Side-chain swaps in an antibody Fv against a nuclear transport factor 2 family protein

The target was a nuclear transport factor 2 family protein from Pseudomonadota. The site comprised two helical stretches, their adjoining loops and a separate strand-and-loop segment, and it was rich in charged side chains.

Target sequence: MDVTLDSIERETEAILAVERRRQHALIAVDLGALDALFAEDLVHVHSTGRVHDKTALLRHIERKRGFIAIERGALTIRIEGAFAVMTGPMRSLMREADGSTAWMPSFVTQVLRRDAHGWRFISFQLTVDREA

Starting antibody Fv: VH: QVQLQQSGPGLVKPSQTLSLTCAISGDSITSSSYSWNWIRQSPSRGLEWLGRIYYVRQWLNDYALSVKSRITINPDTSKNQFSLQLNSVTPEDTAVYYCARLVITGNLRIDIWGQGTLVTVSS VL: DIQMTQSPSSLSASVGDRVTITCRASQTVDNELAWYQQKPGKAPKLLIYAASNLQSGVPSRFSGSGSGTDFTLTISSLQPEDFATYYCQQLKDDYTFGQGTKVEIK

Backbone model:
């Protein structure tokens, strides 16, 4: 399929909007919104090394309900044809099993693919920042 | 306005299968905002969540450990209904059975209940 | 399995009284706690969710507080229509209910 990009600036803003919608949907546990934002071939790698496909991740999010807040630092976005690589800090306020809350600092690499319907996530990998 | 209407027999013999149906009006059983639940209430056990089904890309279920070996909850999307089957019943399964809608987008809560069906397990 | 213990099991109060009902979880449920009112012969009715959020259409004299393991439902000024049994429910795992608190009006 031939994908035509209008401009790098316009597509960069579209990618940032998709990331903001992902954050809101995670906090709200909005599974319908997440389903629309994730590609069918999504690979999600957790900080523990556990890997989920799209269906397993959506069930995990529904059951865990772990995100209270998400903050991002400066994001670097590189667009190569129909793909984009986005990297940058993520700091998550997490609900812990014992009822406490804790911030988890990390650095994230995300890959998106553009199709006729817009940008969708195809890969997510997070490394916990143990030196922060 | 969303309503849940229950149906099914009120008398079941021991060792047989308890079977109830819940019809949904004003909403779709495949909505990603909700799960569809069965709850029962008896004098000896109080209110007891039994299980749920919901649709996210496929049908998913969760069952309470106390009944997991005996319970099945099935959707019927063509009729916009879901069912409860509880196998091998005993008099301890005598209860008022409710179907219920549980919100799964955002904070979890049961916001709509069916009218309740008394099921007596007696020989 | 998270057990929910309500207290008291019953109470009697006069119209206008402040009524407090407690619910204790055997382990933390964060804020995943709902309160229901049930009148004889009727299904339960949602009052409070996420420990403190008032459900639409519920009178403001009802309020909830707490987090973790200890939760409270308060009726600031008891009305004759508040005669009912009240249940808490945790929604973190297996969605268990408390045993109920019956409120009787003197």
């Amino acid at each position: 399929m031939d994908v035509t990009l209008d401009s790098i600036e316009r597509e960069t803003e579209a990618i940032l909007a998709v990331e903001r919608r992902r954050q809101h949907a995670l906090i709200a546990v909005d599974l319908g919104a997440l389903d629309a934002l994730f590609a069918e071939d999504l690979v999600h790698v957790h900080s523990t090394g556990r890997v989920h496909d799209k269906t397993a991740l959506l069930r995990h999010i529904e059951r865990k309900r772990g995100f209270i807040a998400i903050e991002r630092g400066a994001l670097t976005i590189r667009i190569e044809g129909a793909f984009a690589v986005m990297t940058g800090p993520m700091r998550s306020l997490m609900r812990e099993a014992d009822g406490s809350t804790a911030w988890m600092p990390s650095f994230v690499t995300q890959v998106l693919r553009r199709d006729a319907h817009g940008w969708r996530f195809i890969s997510f990998q997070l490394t916990v920042d143990r030196e922060a | 306005q969303v309503q849940l209407q229950q149906s099914g027999p009120g008398l079941v013999k021991p060792s047989q299968t308890l079977s109830l149906t819940c019809a949904i009006s004003g909403d779709s059983i495949t909505s990603s905002s909700y799960s569809w639940n069965w709850i029962r209430q008896s004098p000896s056990r109080g209110l007891e969540w039994l299980g749920r089904i919901y649709y996210v890309r496929q049908w998913l279920n969760d069952y309470a450990l106390s009944v997991k070996s005996r319970i099945t909850i099935n959707p019927d999307t063509s009729k916009n209904q879901f069912s409860l089957q509880l196998n091998s019943v005993t008099p301890e399964d005598t209860a008022v059975y409710y179907c219920a809608r549980l919100v799964i987008t955002g904070n979890l809560r049961i916001d709509i209940w069916g009218q309740g069906t008394l099921v007596t397990v007696s020989s | 399995d998270i057990q929910m213990t309500q207290s008291p099991s019953s109470l009697s109060a006069s119209v206008g009284d402040r009524v407090t009902i407690t619910c204790r979880a055997s382990q933390t449920v964060d804020n995943e706690l709902a309160w229901y009112q049930q009148k004889p012969g009727k299904a339960p009715k949602l009052l409070i969710y996420a420990a403190s959020n008032l459900q639409s259409g519920v009178p403001s004299r009802f309020s909830g507080s707490g987090s973790g393991t200890d939760f409270t439902l308060t009726i600031s000024s008891l009305q004759p229509e508040d005669f009912a049994t009240y249940y808490c429910q945790q929604l973190k795992d297996d969605y268990t209910f408390g045993q109920g608190t019956k409120v009787e009006i003197k």

Binder residues carry the prefix H: for the heavy chain or L: for the light chain, and target residues have no prefix. Numbering runs sequentially along each chain and follows no antibody scheme. All structures and binding outcomes were computed, and none was tested by experiment. Each mutant was made from, and compared with, the best design up to that point, called the working design.

The first mutant combined H:Thr105Trp and H:Leu108Ile in CDR-H3, where the threonine had rested against Asp30 and the leucine against Arg65. Predicted affinity fell sharply. The mutant could not be placed reliably on the target, so no new contacts could be assigned. The bulky tryptophan may have crowded the loop, although its effect was not separated from that of the isoleucine.

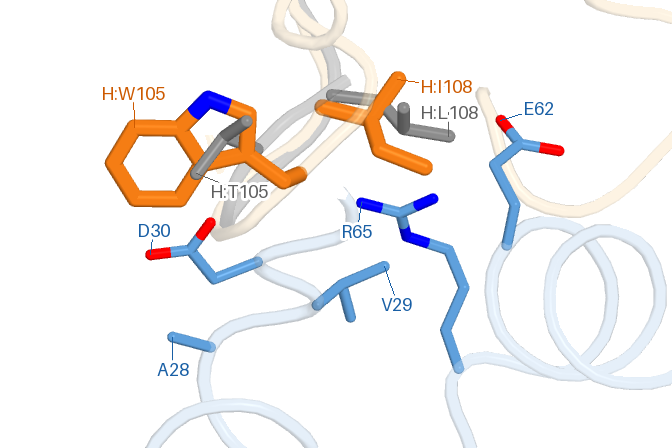
H:Thr105Trp and H:Leu108Ile overlaid on the earlier pose near Asp30, Glu62 and Arg65, with old side chains in gray, new ones in orange and target residues in blue. Dashes in these pictures mark polar contacts in a single prediction; the text counts only contacts that most of the models share.

H:Tyr54Phe removed the hydroxyl from a CDR-H2 ring that lay against Glu62. Computed binding went up, and this mutant became the working design. The phenylalanine kept the Glu62 contact, which suggested that the ring was the useful part and that the hydroxyl may have been costly to bury. Elsewhere, H:Ser32 gained a hydrogen bond to the Gly32 backbone, while L:Lys92 lost one to the Ala97 backbone.

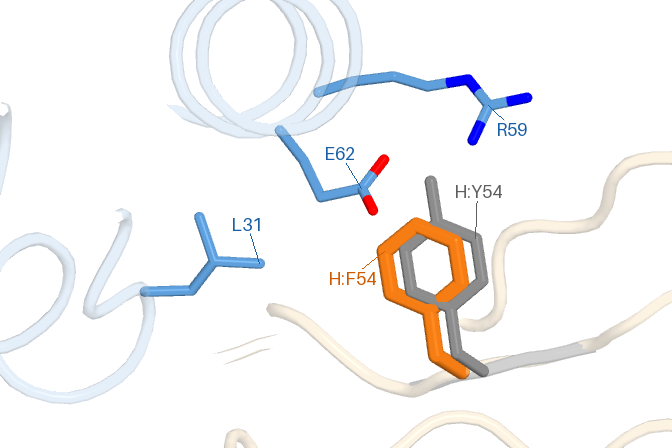
H:Tyr54Phe beside Leu31, Arg59 and Glu62.

H:Phe54Gln and H:Leu60Glu put polar side chains in place of two hydrophobic ones in CDR-H2, which had touched Glu62 and Arg59, respectively. The result was a large predicted loss, and the pair was dropped. No dependable binding geometry emerged. A plausible reading is that the long side chains of Glu62 and Arg59 needed nonpolar surfaces against their carbon stems, and that a potential charge partner for Arg59 could not compensate.

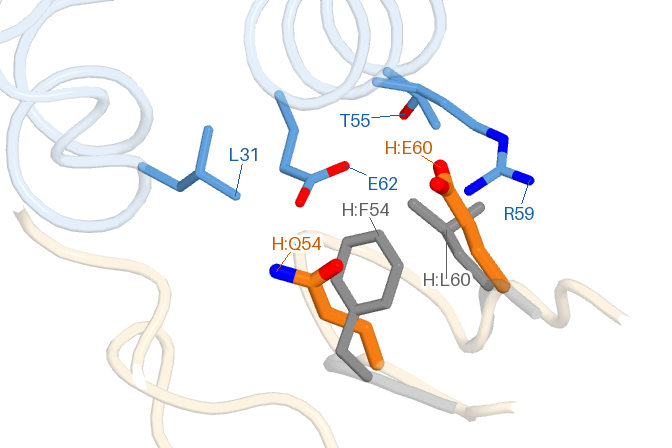
H:Phe54Gln and H:Leu60Glu overlaid on the earlier pose, with Leu31, Thr55, Arg59 and Glu62.

The next mutant paired H:Thr105Lys with L:Asp30Leu in CDR-L1. The threonine had contacted the target's Asp30, and the light-chain aspartate had lain against Arg95. Predicted affinity rose, and both swaps were carried forward. H:Lys105 kept the packing against Asp30 and added a salt bridge to it, while L:Leu30 touched both Arg95 and Gly99. Charge pairing and broader nonpolar contact could each have contributed.

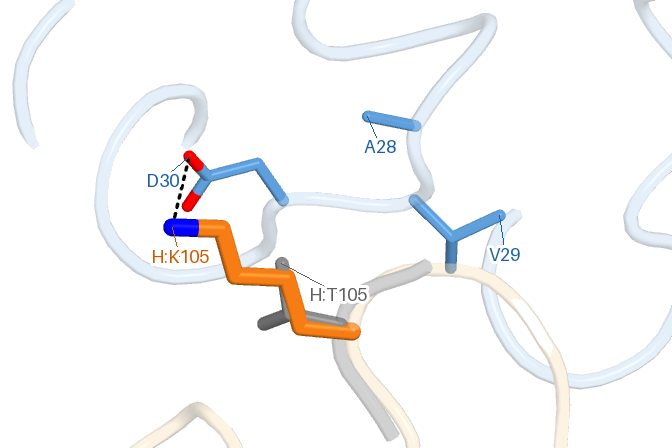
H:Thr105Lys beside the target's Ala28, Val29 and Asp30.

H:Val56Leu enlarged a CDR-H2 side chain that sat on the hydrophobic pair Leu31 and Leu58. Computed binding was essentially unchanged, so valine stayed. The leucine touched the same two residues, and the patch appeared to accept either aliphatic side chain. L:Lys92 regained its hydrogen bond to the Ala97 backbone, but H:Arg52 came near the similarly charged Arg59, and these changes may have offset each other.

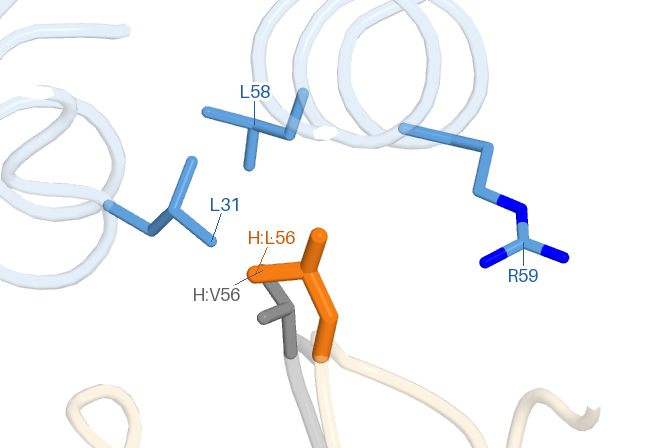
H:Val56Leu with Leu31, Leu58 and Arg59.

H:Ser32Lys in CDR-H1 was tested together with H:Leu108Tyr. The serine had hydrogen-bonded to the Gly32 backbone, and the leucine had leaned on Arg65. The pair was predicted to destabilize the complex and was not kept. H:Lys32 touched Leu31 and Gly32 and formed a salt bridge with Asp35, while H:Tyr108 stayed on Arg65 and hydrogen-bonded to Glu62. However, Arg65 exchanged its bonds to the H:Ile104 and H:Gly106 backbones for contacts with L:Glu32 and L:Leu91, and H:Asp62 lost its salt bridge with Arg63. The new contacts apparently did not repay this disruption.

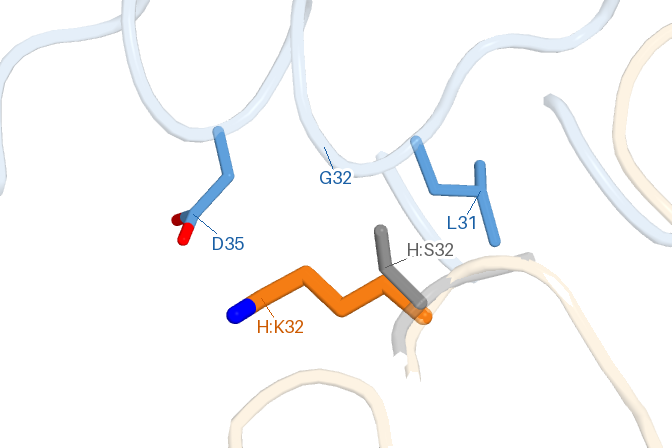
H:Ser32Lys beside Leu31, Gly32 and Asp35.

H:Lys105Ser shortened the side chain that had packed against Asp30 and paired with its charge. Predicted affinity decreased, and lysine was retained. The serine only grazed Ala28, Val29 and Asp30. Because this swap was made alone, it showed that the lysine mattered to the prediction, probably through both its reach and its positive charge.

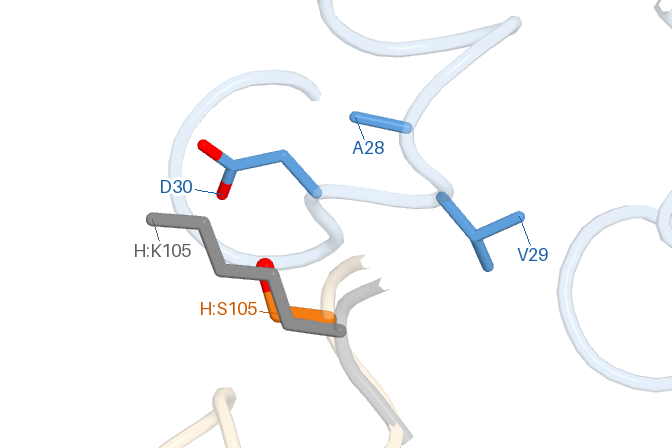
H:Lys105Ser near the target's Ala28, Val29 and Asp30.

L:Glu32Asp in CDR-L1 and L:Asn53Thr in CDR-L2 changed two residues that had made no consistent contact with the target. Together they gave a predicted gain and entered the working design. L:Asp32 formed a salt bridge with Arg95, whereas L:Thr53 still had no regular partner. The shorter acid probably held its carboxylate in a better position for Arg95, although neither swap was tested alone.

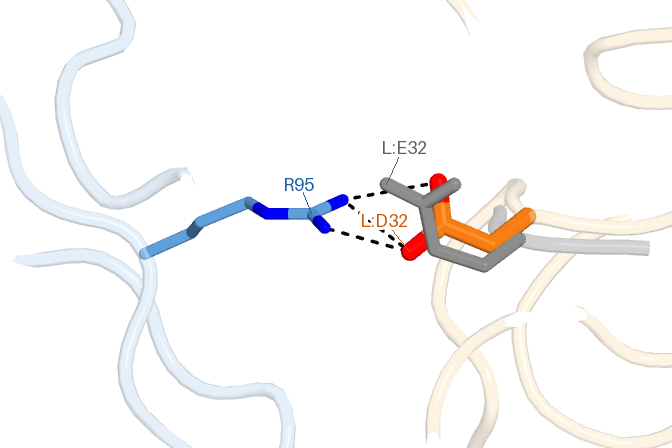
L:Glu32Asp and the target's Arg95.

H:Gln58Glu placed a negative charge on a CDR-H2 residue that rested on Thr55. Predicted affinity held about level, and the working design kept glutamine. The glutamate made the same contact and found no salt bridge. The two side chains are nearly identical in shape, so this position seemed to supply packing with little regard to charge.

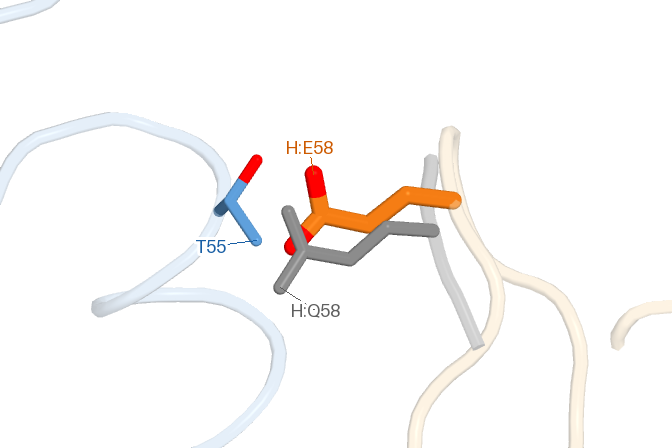
H:Gln58Glu next to Thr55.

H:Lys105Ser was then made in the working design that now carried L:Asp32 and L:Thr53, where the lysine still lay against Asp30 and bridged to it. Computed binding went down again, and the swap was discarded. As before, serine made only glancing contact with Ala28, Val29 and Asp30. The light-chain salt bridge to Arg95 evidently had not made the lysine redundant.

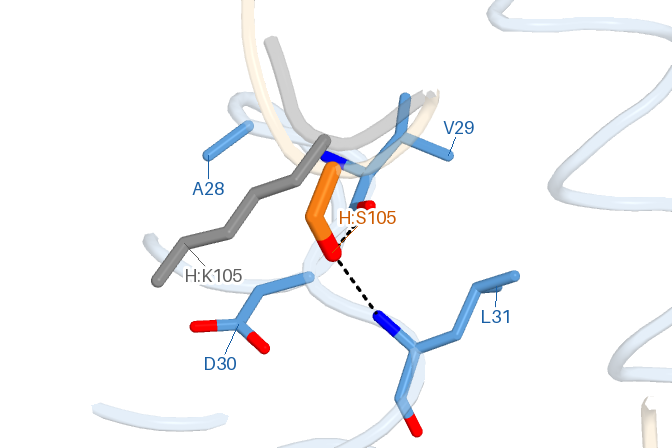
H:Lys105Ser with the target's Ala28, Val29, Asp30 and Leu31.

H:Gly106Trp and H:Leu108Ala redistributed bulk within CDR-H3. The glycine backbone had hydrogen-bonded to the Ala28 backbone and to Arg65, and the leucine had flanked that arginine. This mutant was predicted to destabilize the complex severely and was set aside. The tryptophan merely brushed Ile27, Ala28, Val29, Arg65 and Arg95, and the alanine made no lasting contact. H:Ile104 lost its bond to Arg65, H:Lys105 its packing on Asp30 and H:Ser32 its bond to Gly32. Arg65 again engaged the light chain, and H:Ile104 met Leu31. Glycine had probably allowed a close backbone approach that tryptophan could not, although removing the leucine may have added to the damage.

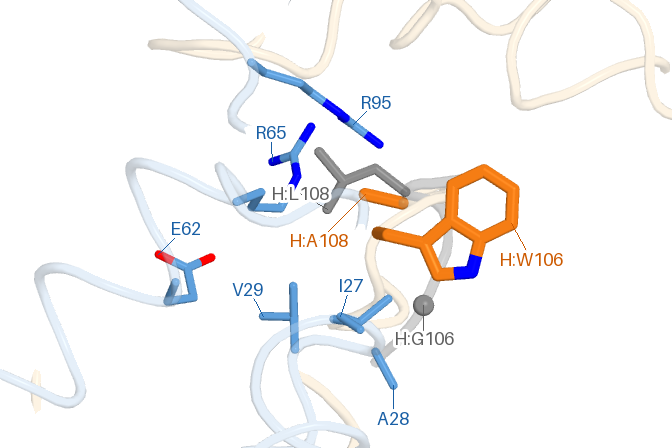
H:Gly106Trp and H:Leu108Ala among Ile27, Ala28, Val29, Glu62, Arg65 and Arg95.

Another mutant joined H:Arg52His in CDR-H2 to L:Leu30Thr. The arginine had formed a salt bridge with Glu62 while lying near the positive Arg63, and the leucine had covered Arg95 and Gly99. Predicted affinity fell steeply, so neither swap was adopted. H:His52 had no persistent target contact, L:Thr30 touched only Gly99, and the bond from H:Ser32 to Gly32 disappeared. Histidine is shorter than arginine and mostly neutral, so the lost charge pair was a likely cause, together with the reduced packing on Arg95.

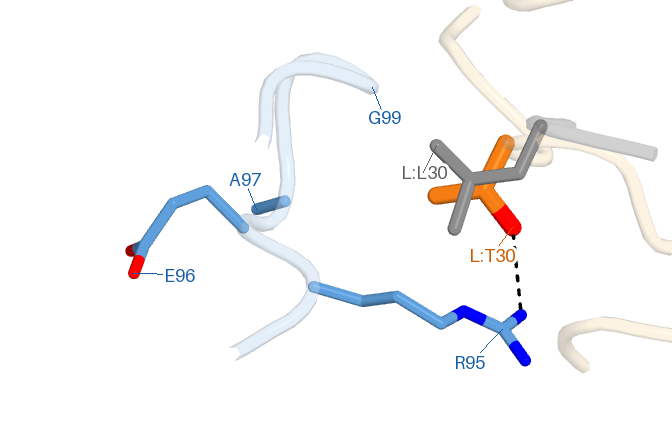
L:Leu30Thr beside Arg95, Glu96, Ala97 and Gly99.

H:Phe54Tyr and H:Lys105Thr restored two starting residues, replacing the ring on Glu62 and the salt-bridge partner of Asp30. A predicted loss followed, leaving the working design as it was. Tyrosine and threonine still touched Glu62 and Asp30, respectively, but the salt bridge was gone. The result agreed with the earlier single swaps at both positions, although it did not apportion the cost between them.

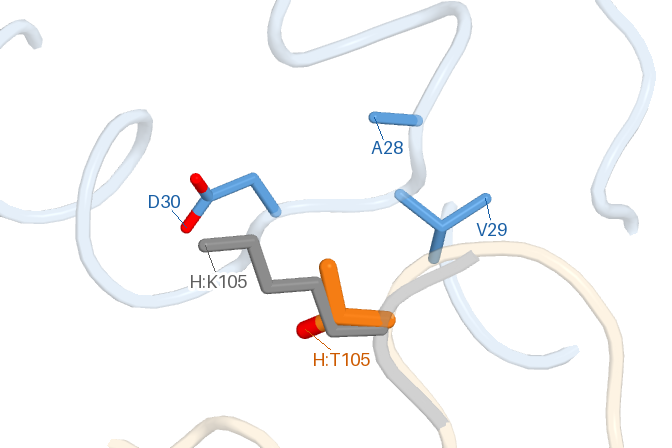
H:Lys105Thr near the target's Ala28, Val29 and Asp30.

H:Arg57His altered a CDR-H2 residue that had stretched across Asp35, Lys54 and Leu58 and formed a salt bridge with Glu40. Computed binding showed no clear change, and arginine remained. The histidine hydrogen-bonded to Glu40 and still touched Lys54. Relief of the repulsion between the arginine and Lys54 may have balanced the smaller contact surface and the missing salt bridge.

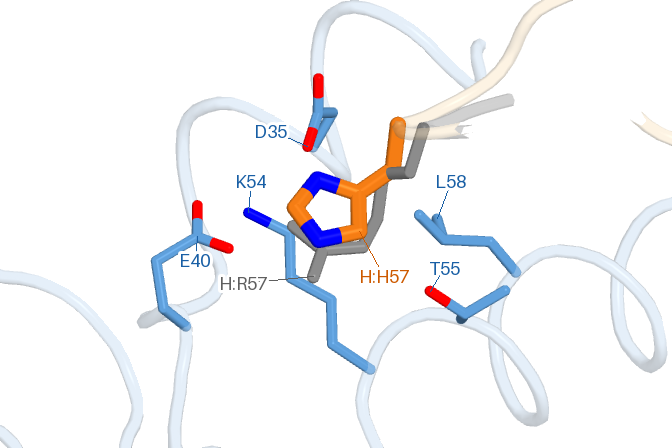
H:Arg57His with Asp35, Glu40, Lys54, Thr55 and Leu58.

H:Asn61Tyr and H:Lys105Tyr introduced two aromatic rings. The asparagine, in CDR-H2, had bonded to Arg59 through its backbone, and the lysine had paired with Asp30. Predicted affinity decreased, and the mutant was not carried forward. H:Tyr61 preserved the backbone bond, while H:Tyr105 lay against Ala28 and Asp30, and L:Thr28 picked up contact with Gly99. Extra packing seemed a poor substitute for the lysine's charge, although a cost from H:Tyr61 could not be excluded.

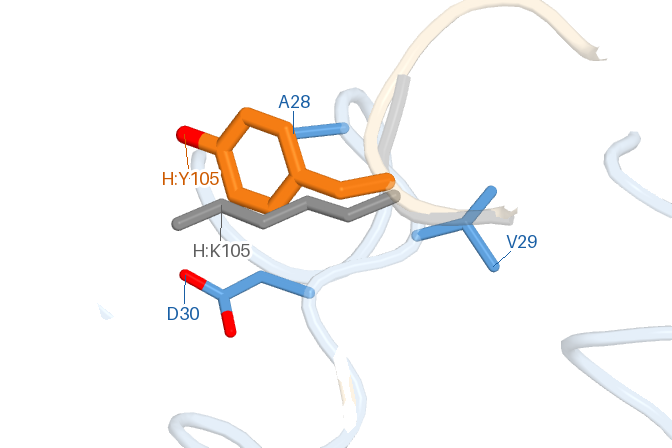
H:Lys105Tyr beside the target's Ala28, Val29 and Asp30.

H:Leu108Ile was combined with L:Asp32Glu, changing the leucine against Arg65 and the aspartate that bridged to Arg95. Computed binding went down, and both swaps were rejected. The isoleucine still contacted Arg65, and H:Ile104 gained contact with Leu31, but L:Glu32 paired with Arg65 instead of Arg95. One extra methylene thus appeared to steer the acid to a less useful partner, although the branching of isoleucine may also have mattered.

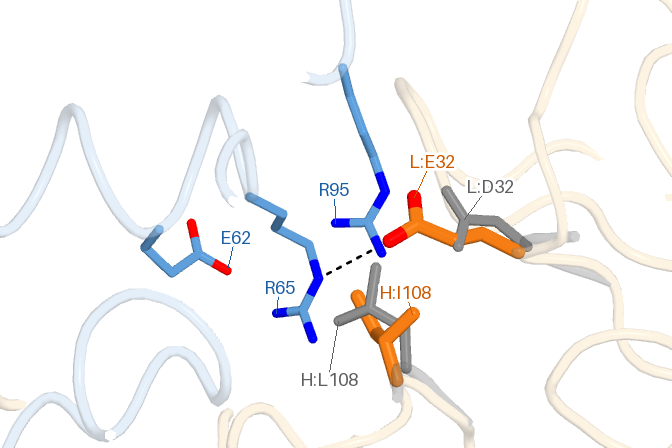
H:Leu108Ile and L:Asp32Glu with Glu62, Arg65 and Arg95.

The best design overall carried H:Tyr54Phe, H:Thr105Lys, L:Asp30Leu, L:Glu32Asp and L:Asn53Thr. Its predicted affinity was far above that of the starting Fv, and its interface was modelled with confidence.

Final design: VH: QVQLQQSGPGLVKPSQTLSLTCAISGDSITSSSYSWNWIRQSPSRGLEWLGRIFYVRQWLNDYALSVKSRITINPDTSKNQFSLQLNSVTPEDTAVYYCARLVIKGNLRIDIWGQGTLVTVSS VL: DIQMTQSPSSLSASVGDRVTITCRASQTVLNDLAWYQQKPGKAPKLLIYAASTLQSGVPSRFSGSGSGTDFTLTISSLQPEDFATYYCQQLKDDYTFGQGTKVEIK

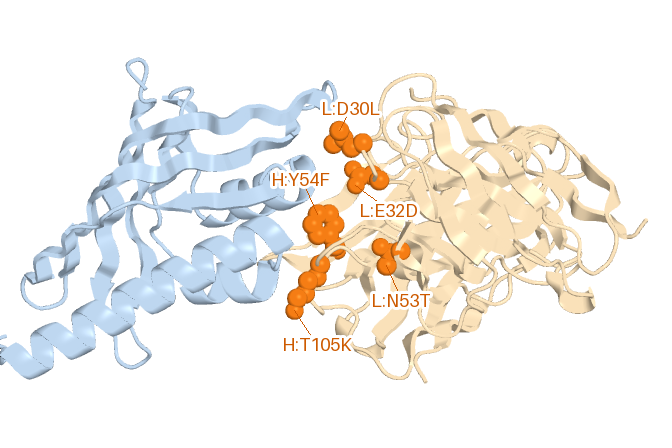
The whole final complex, with the target in pale blue, the binder in pale orange and the side chains that differ from the start as orange spheres.

Overall, the predictions favored a binder that met this target's charges with opposite charges of suitable reach and laid nonpolar surfaces beside them. Single swaps supported lysine at H:105, facing Asp30, and phenylalanine over tyrosine at H:54, against Glu62. Paired swaps pointed less directly to arginine at H:52 for Glu62, leucine at H:60 against Arg59, and a short acid at L:32 with leucine at L:30 for Arg95. They also favored glycine at H:106 and leucine at H:108, with the CDR-H3 backbone bonded to Ala28 and Arg65, and serine at H:32 beside Gly32. Positions H:56, H:57 and H:58 each tolerated the one related side chain tried. The predictions argued against neutral residues at H:105, bulky aromatics in CDR-H3, joint polar replacement of H:54 and H:60, and new contacts gained at the expense of the hydrogen bonds between Arg65 and the CDR-H3 backbone.